Mutations at the interface of a nanobody with HybF

The target is the hydrogenase nickel incorporation protein HybF from unclassified Actinomycetota.

Target sequence: MHEIGITQGIIDRAREAAVQNGAERITEVHIVITPVADFTEDALQMFFTMLTEDDDLFRGAVLHADHRPVAATCQECGDEFSVEAPGPTCPKCGSFNVRLDPEAPMVQLTDVIIDEG

Starting nanobody, numbered sequentially along the chain: QVQLVESGGGSVQAGGSLRLSCAASGNISSISAMGWFRQAPGKEREGVAALIIGIGRIYYADSVKGRFTVSLDNAKNTVYLQMNSLKPEDTALYYCAAQENAFVYKLKDASSYDYWGQGTQVTVSA

A model of the two together, with the target as the first chain:
Amino acid sequence: MHEIGITQGIIDRAREAAVQNGAERITEVHIVITPVADFTEDALQMFFTMLTEDDDLFRGAVLHADHRPVAATCQECGDEFSVEAPGPTCPKCGSFNVRLDPEAPMVQLTDVIIDEG
Amino acid sequence: QVQLVESGGGSVQAGGSLRLSCAASGNISSISAMGWFRQAPGKEREGVAALIIGIGRIYYADSVKGRFTVSLDNAKNTVYLQMNSLKPEDTALYYCAAQENAFVYKLKDASSYDYWGQGTQVTVSA
Repeated sequence: MHEIGITQGIIDRAREAAVQNGAERITEVHIVITPVADFTEDALQMFFTMLTEDDDLFRGAVLHADHRPVAATCQECGDEFSVEAPGPTCPKCGSFNVRLDPEAPMVQLTDVIIDEG
Repeated sequence: QVQLVESGGGSVQAGGSLRLSCAASGNISSISAMGWFRQAPGKEREGVAALIIGIGRIYYADSVKGRFTVSLDNAKNTVYLQMNSLKPEDTALYYCAAQENAFVYKLKDASSYDYWGQGTQVTVSA
């Protein structure tokens, strides 16, 4: 599944960063999800739990997701606006011919919190 | 460079309240976390509370949970520590500290903080 690979990538990045900082434990992993994503936060939460359940570095770790908007351009009138949910229409002209920012990520790791006790 | 200036310390009787302020100045756009530490005479410096600015995540030491509250005024670049139900054990020199450009946070570890204020004294009498 596409979501499991994304979730594993987040875990791998968090592990690498934490280990480079001498961590014994990761307590929180913070991510951003955007409307570009074709999956739910619930799916990421489920895979995070599954992929970390036997990993001492992630013992008790919580995945926190922040849902952020994405910049968009109407392909009919050129208007630029912010999209917070899938399936947008242009607020100026009503067209559904809208392009989301091609550089926007589906999910991005933003912060890792480590704690020794 | 970042400069941190604490204020609001003083003397109060047990059960009282104080509000500490930490004003940040200089190249503050790079600050990713701010924290409060305290050091009582003859004791090691300990973490009290911390805030990761970008995500709003707040840490409190167990000894102050429910009594202390951290808040941030972005317009004034100032972090506050509201201290309620103060106890004699809270008597200490209180320091403000900041982390620059952190991605991984060890919020209660003083060695993770790049900038420090000079401290403000809090004294709680029985």

All structures and binding effects here are computed, and none was measured by experiment.

1. F103→D with Y105→F, both in the binder's CDR3, greatly weakens predicted binding. In the parent, F103 lies against target A17 and the strand from L109 to V112, while Y105 rests on D111 and I113. Their backbones hydrogen-bond to that strand. The mutant cannot be placed reliably, so its contacts are unknown. Aspartate may be ill suited to a largely nonpolar patch beside acidic D111, although the loss of the tyrosine hydroxyl could also contribute.

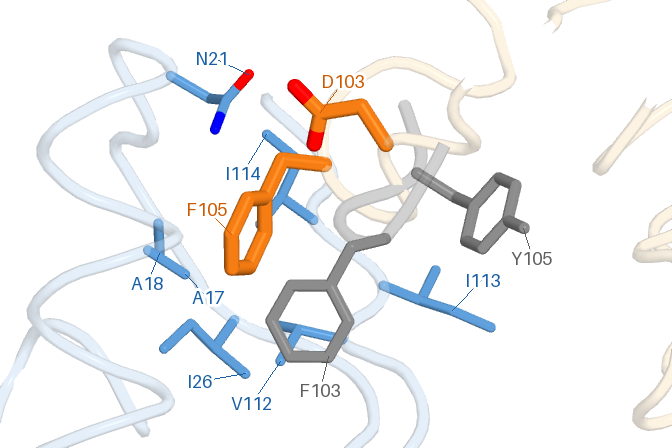
F103→D and Y105→F laid onto the parent's pose near target A17, V112 and I113, with old side chains gray, new ones orange and target residues blue. These views use one predicted model apiece and draw its polar contacts as dashes; the text counts only contacts that most of the models share.

2. The next mutant combines E100→V and Y105→H in CDR3, and is predicted to be a tighter binder than the parent. H105 preserves the tyrosine's packing on target D111 and I113 and its backbone bonds to V112 and I114, and adds a hydrogen bond to D111. A compact ring with a hydrogen-bond donor plausibly suits this carboxylate. Position 100 has no lasting contact in either form, but an indirect effect remains possible. Both mutations are carried forward.

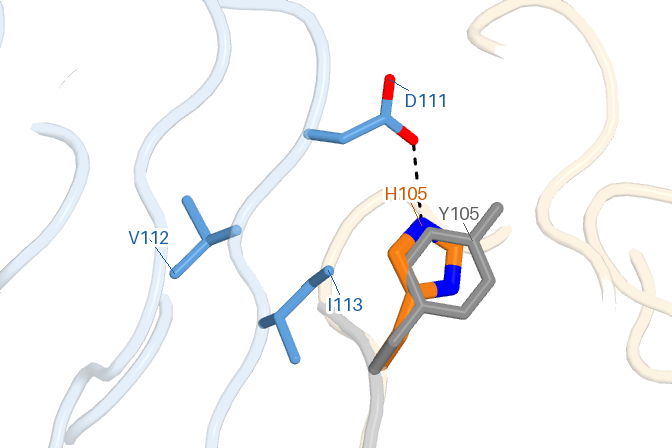
Y105→H beside target D111, V112 and I113.

3. Given R57→K in CDR2 and F103→L in CDR3, predicted binding drops. Lysine retains the salt bridge to target E28 and also packs against it. Leucine keeps the backbone bond to V112 and gains contact with T110, but no longer reaches A17 on the target's helix. Losing the ring that spans helix and strand may be the cost, though the two mutations are not separated. The parent is retained.

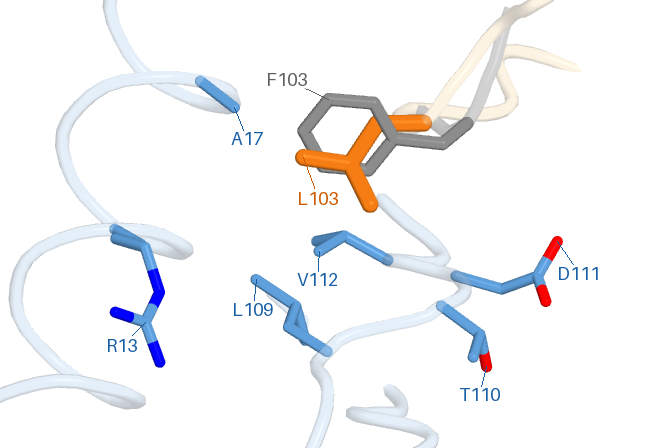
F103→L among target A17, L109, T110, D111 and V112.

4. One would expect the mutant carrying K106→R and D109→K to bind more tightly than the parent. At binder position 106, lysine lies against target I114 and E116. Arginine does the same, while forming a salt bridge with E116 and hydrogen bonds to the backbone of N21 and G22. K109 also pairs with E116, where the aspartate had no stable contact. These CDR3 gains appear to outweigh the packing lost by binder F103 on target L109 and by binder L107 on target I113. This mutant becomes the parent.

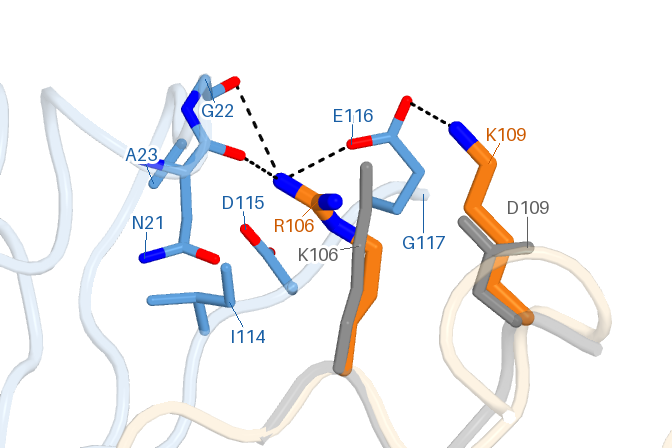
K106→R and D109→K near target N21, G22, I114 and E116.

5. G54→T and F103→G, applied together, yield a far looser binder in the prediction. T54, in CDR2, gains a hydrogen bond to target D111 that glycine did not make. G103 keeps the backbone bond to V112 but gives up the ring's packing on A17, D111 and V112. That is the visible loss, yet this mutant alone cannot establish it as the cause. The parent stands.

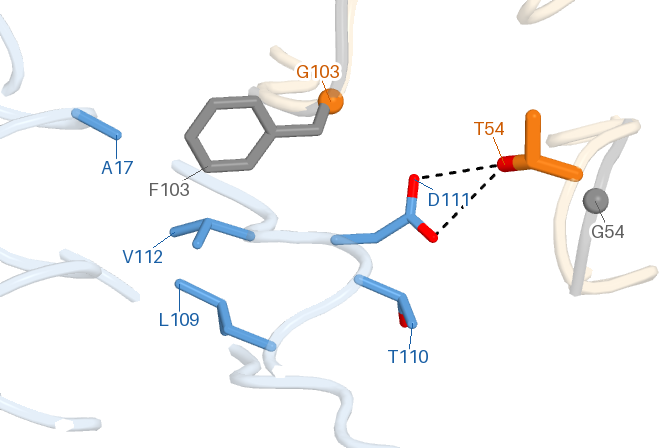
G54→T and F103→G with target A17, D111 and V112.

6. Per the model, V104→W with H105→V probably lowers affinity sharply. The parent's V104 sits among target A17, N21 and I114, where helix meets strand, and H105 hydrogen-bonds to D111. No dependable pose emerges for the mutant. Tryptophan may be too large for the valine's site, and valine at 105 has no side-chain donor for D111. Neither mutation is kept.

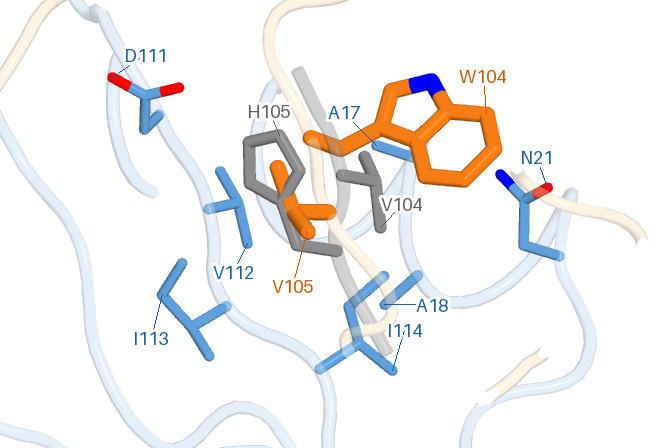
V104→W and H105→V near target A17, N21, D111 and I114.

7. G54→T with L107→P improves predicted binding. T54 again hydrogen-bonds to target D111, and P107 rests on I113, with which the leucine had lost steady contact. Proline may also stiffen CDR3 just beyond the segment that pairs with the target strand. The interface shifts elsewhere: binder R57 gains packing on target H30, and Y59 on E28 and E116, while binder I52 eases off I113, and R106 and K109 cease to pack on E116. Both mutations pass into the new parent, showing that T54 is compatible with a favorable prediction.

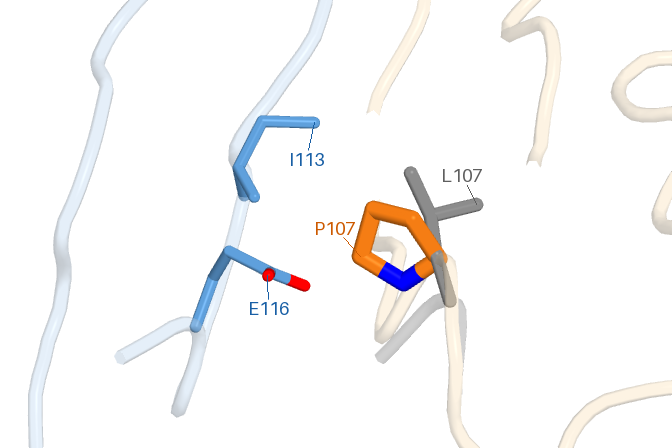
L107→P beside target I113 and E116.

8. With F103→G and S112→G in the binder's CDR3, the mutant is predicted to be about as tight a binder as the parent. G103 again loses the packing on target A17, D111 and V112 while holding its backbone bond, and Y59 slips from E116. Binder position 112 has no regular contact before or after. The contacts do not explain why losing the ring is tolerated here but accompanies a steep fall in mutant 5; P107 or G112 may compensate. The parent is unchanged.

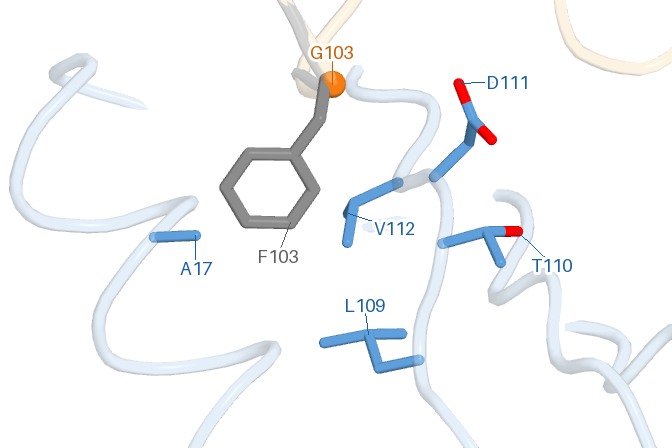
F103→G facing target A17, D111 and V112.

9. Given H105→T and P107→Y, computed binding drops steeply, and the mutant has no trustworthy pose. Both parental residues lie on target I113, with H105 also bonding to D111. Threonine is polar but may be too short to replace the imidazole, while tyrosine adds bulk and removes proline's restraint on the backbone. Both mutations are discarded.

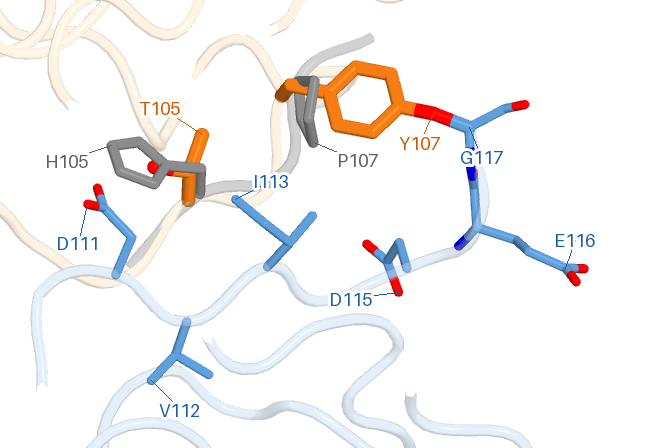
H105→T and P107→Y near target D111, I113 and E116.

10. One would expect the mutant with I52→W and Y59→R, both in CDR2, to bind far more weakly than the parent. I52 only grazes target D111 and I113, whereas Y59 hydrogen-bonds to E28 and lies across E28, I113 and E116. The mutant's placement is uncertain. Arginine complements the nearby acids in charge but may be a poor substitute for the aromatic ring, and tryptophan may crowd the interface. The parent is kept.

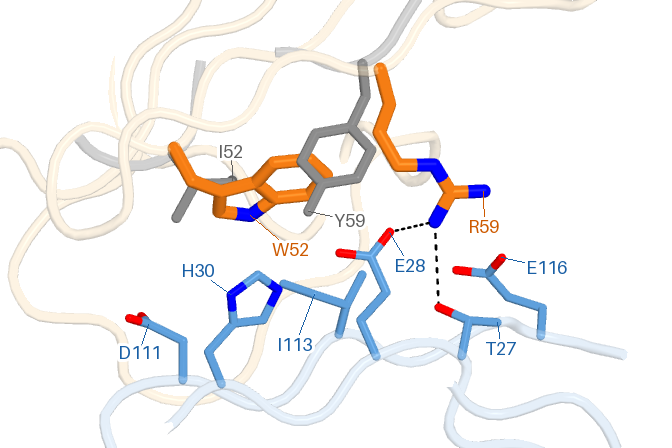
I52→W and Y59→R near target E28, D111, I113 and E116.

11. I52→L and V104→M yield a much looser predicted binder. Locally, both add packing: L52 settles on target I113, and M104 extends the valine's contacts with A17, N21 and I114 to include A18 and V112. However, binder R106 loses its bond to the G22 backbone, Y59 leaves E116, and R57 shifts its packing from H30 to E28. The longer methionine may displace its neighbors, though L52 could share responsibility. Neither is adopted.

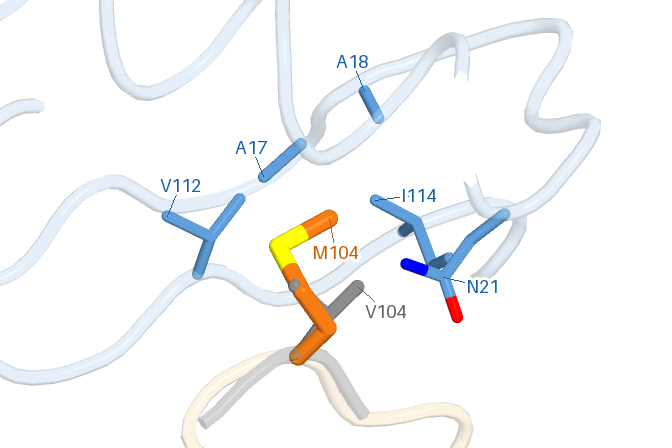
V104→M among target A17, A18, N21, V112 and I114.

12. Per the model, I55→L with P107→R probably lowers affinity by a wide margin. Each new residue keeps its predecessor's partners, target H30 and D111 for L55 and I113 for R107. The differences lie elsewhere: binder R106 gains packing on E116, but R57 loses it on H30, and Y59 on I113 and E116. A change in loop shape may have loosened the seating of CDR2. The parent remains.

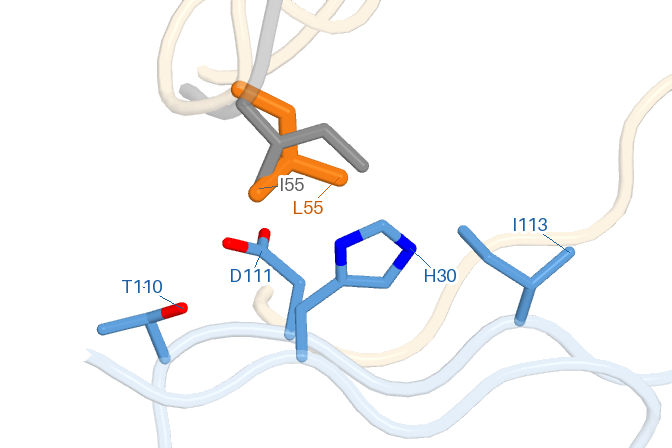
I55→L beside target H30 and D111.

13. H105→I with P107→V severely weakens predicted binding, leaving no credible pose. Both side chains could in principle pack on target I113, as the parental ones do. Isoleucine, however, cannot donate the histidine's hydrogen bond to D111, and valine lacks proline's ring, so nonpolar character alone seems insufficient here. The pair is dropped.

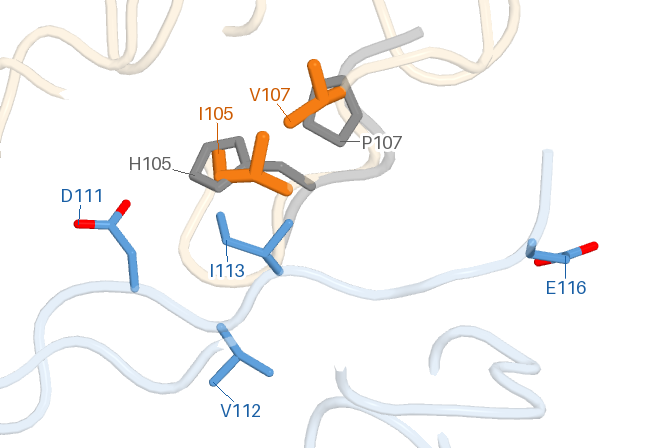
H105→I and P107→V near target D111, V112 and I113.

14. The mutant combining T54→K and R57→L in CDR2 is predicted to bind about as tightly as the parent. K54 exchanges the threonine's bond to target D111 for backbone-mediated hydrogen bonds with R68 and T110. L57 forfeits the salt bridge with E28 and only brushes E28 and H30, while Y59 loses contact with E116. Either the gains offset the losses or these parental contacts contribute little. The parent is not replaced.

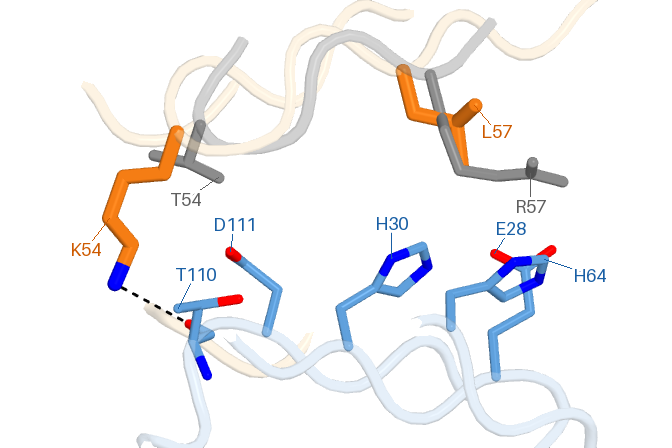
T54→K and R57→L near target E28, H30, T110 and D111.

15. With I52→F and R106→K, predicted binding falls heavily, and the complex cannot be modelled with confidence. In this parent, R106 hydrogen-bonds to the backbone of target N21 and G22, lies against I114 and D115, and forms a salt bridge with D115. Lysine conserves the charge but lacks the broad guanidinium group. Phenylalanine may also be too bulky where I52 lightly meets the strand. Neither mutation is retained.

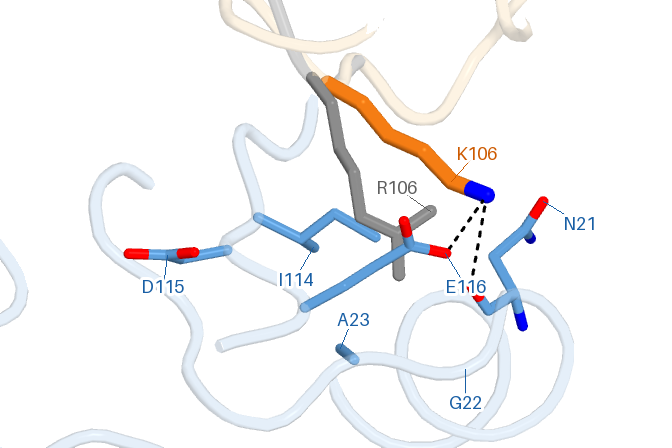
R106→K near target N21, G22, I114 and D115.

16. One would expect R106→K with P107→L, which restores two starting residues, to give much weaker binding than the parent. K106 keeps only the packing on target I114, losing the bonds to N21, G22 and D115, and L107 has no stable hold on I113. Binder R57 also loses packing on H30, and Y59 on E28 and E116. This supports the value of arginine and proline as a pair without apportioning it, and both stay in the parent.

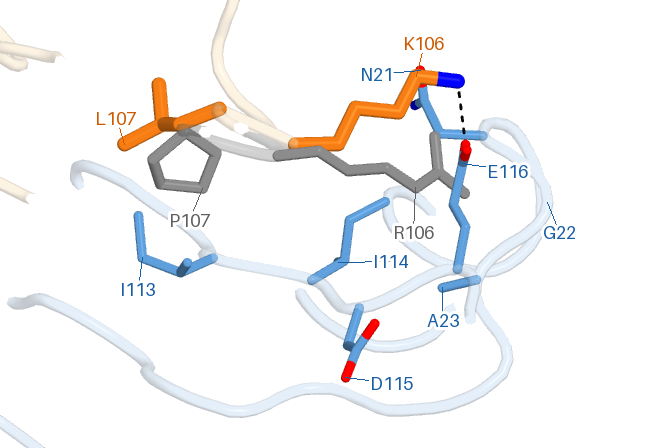
R106→K and P107→L near target N21, G22, I113 and D115.

17. Y59→N and H105→V yield a far looser binder in the model, again without a reliable pose. Asparagine is probably too small to cover target E28, I113 and E116 as the tyrosine does, and valine gives up the side-chain bond to D111. Both loops are altered, so the loss cannot be assigned to either. The parent is retained.

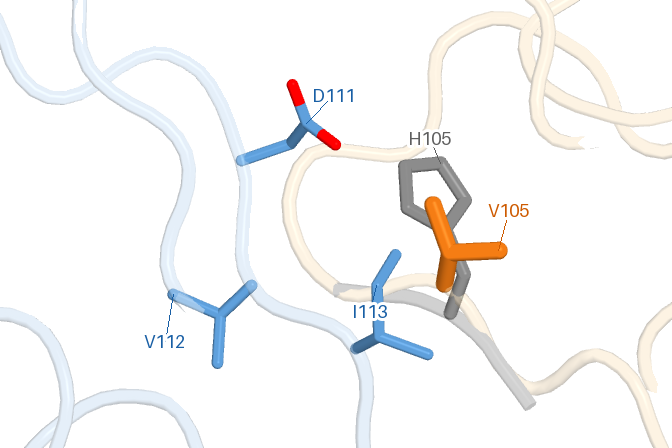
H105→V beside target D111, V112 and I113.

The best design overall is mutant 7, which is predicted to bind far better than the starting nanobody. It carries G54→T, E100→V, Y105→H, K106→R, L107→P and D109→K.

Final sequence: QVQLVESGGGSVQAGGSLRLSCAASGNISSISAMGWFRQAPGKEREGVAALIITIGRIYYADSVKGRFTVSLDNAKNTVYLQMNSLKPEDTALYYCAAQVNAFVHRPKKASSYDYWGQGTQVTVSA

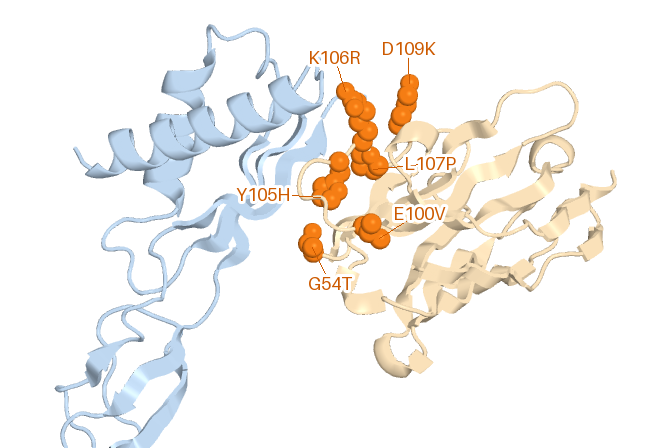
The final complex, with the target pale blue, the binder pale orange and side chains that differ from the start as orange spheres.

The predictions favor a CDR3 that pairs its backbone with target V112 and I114 through binder positions 103 and 105. Along this segment they favor a small nonpolar residue at 104 between helix and strand, histidine at 105 to bond with D111, arginine at 106 to reach N21, G22 and D115, and proline at 107 against I113. Phenylalanine suits 103, although glycine is tolerated in one setting. Positive charge fits the target's acidic loop, where binder K108 pairs with E116 in the final complex.

In CDR2, the predictions favor keeping isoleucine at 55 against target H30 and D111, and tyrosine at 59 across E28, I113 and E116. The polar contacts of T54 and R57 appear more exchangeable. The changes to avoid are aromatic bulk at 52, larger side chains at 104, acid at 103, aliphatic residues or threonine at 105, and replacement of Y59, R106 or P107. Because every mutant carries two mutations, these preferences remain inferences from pairs.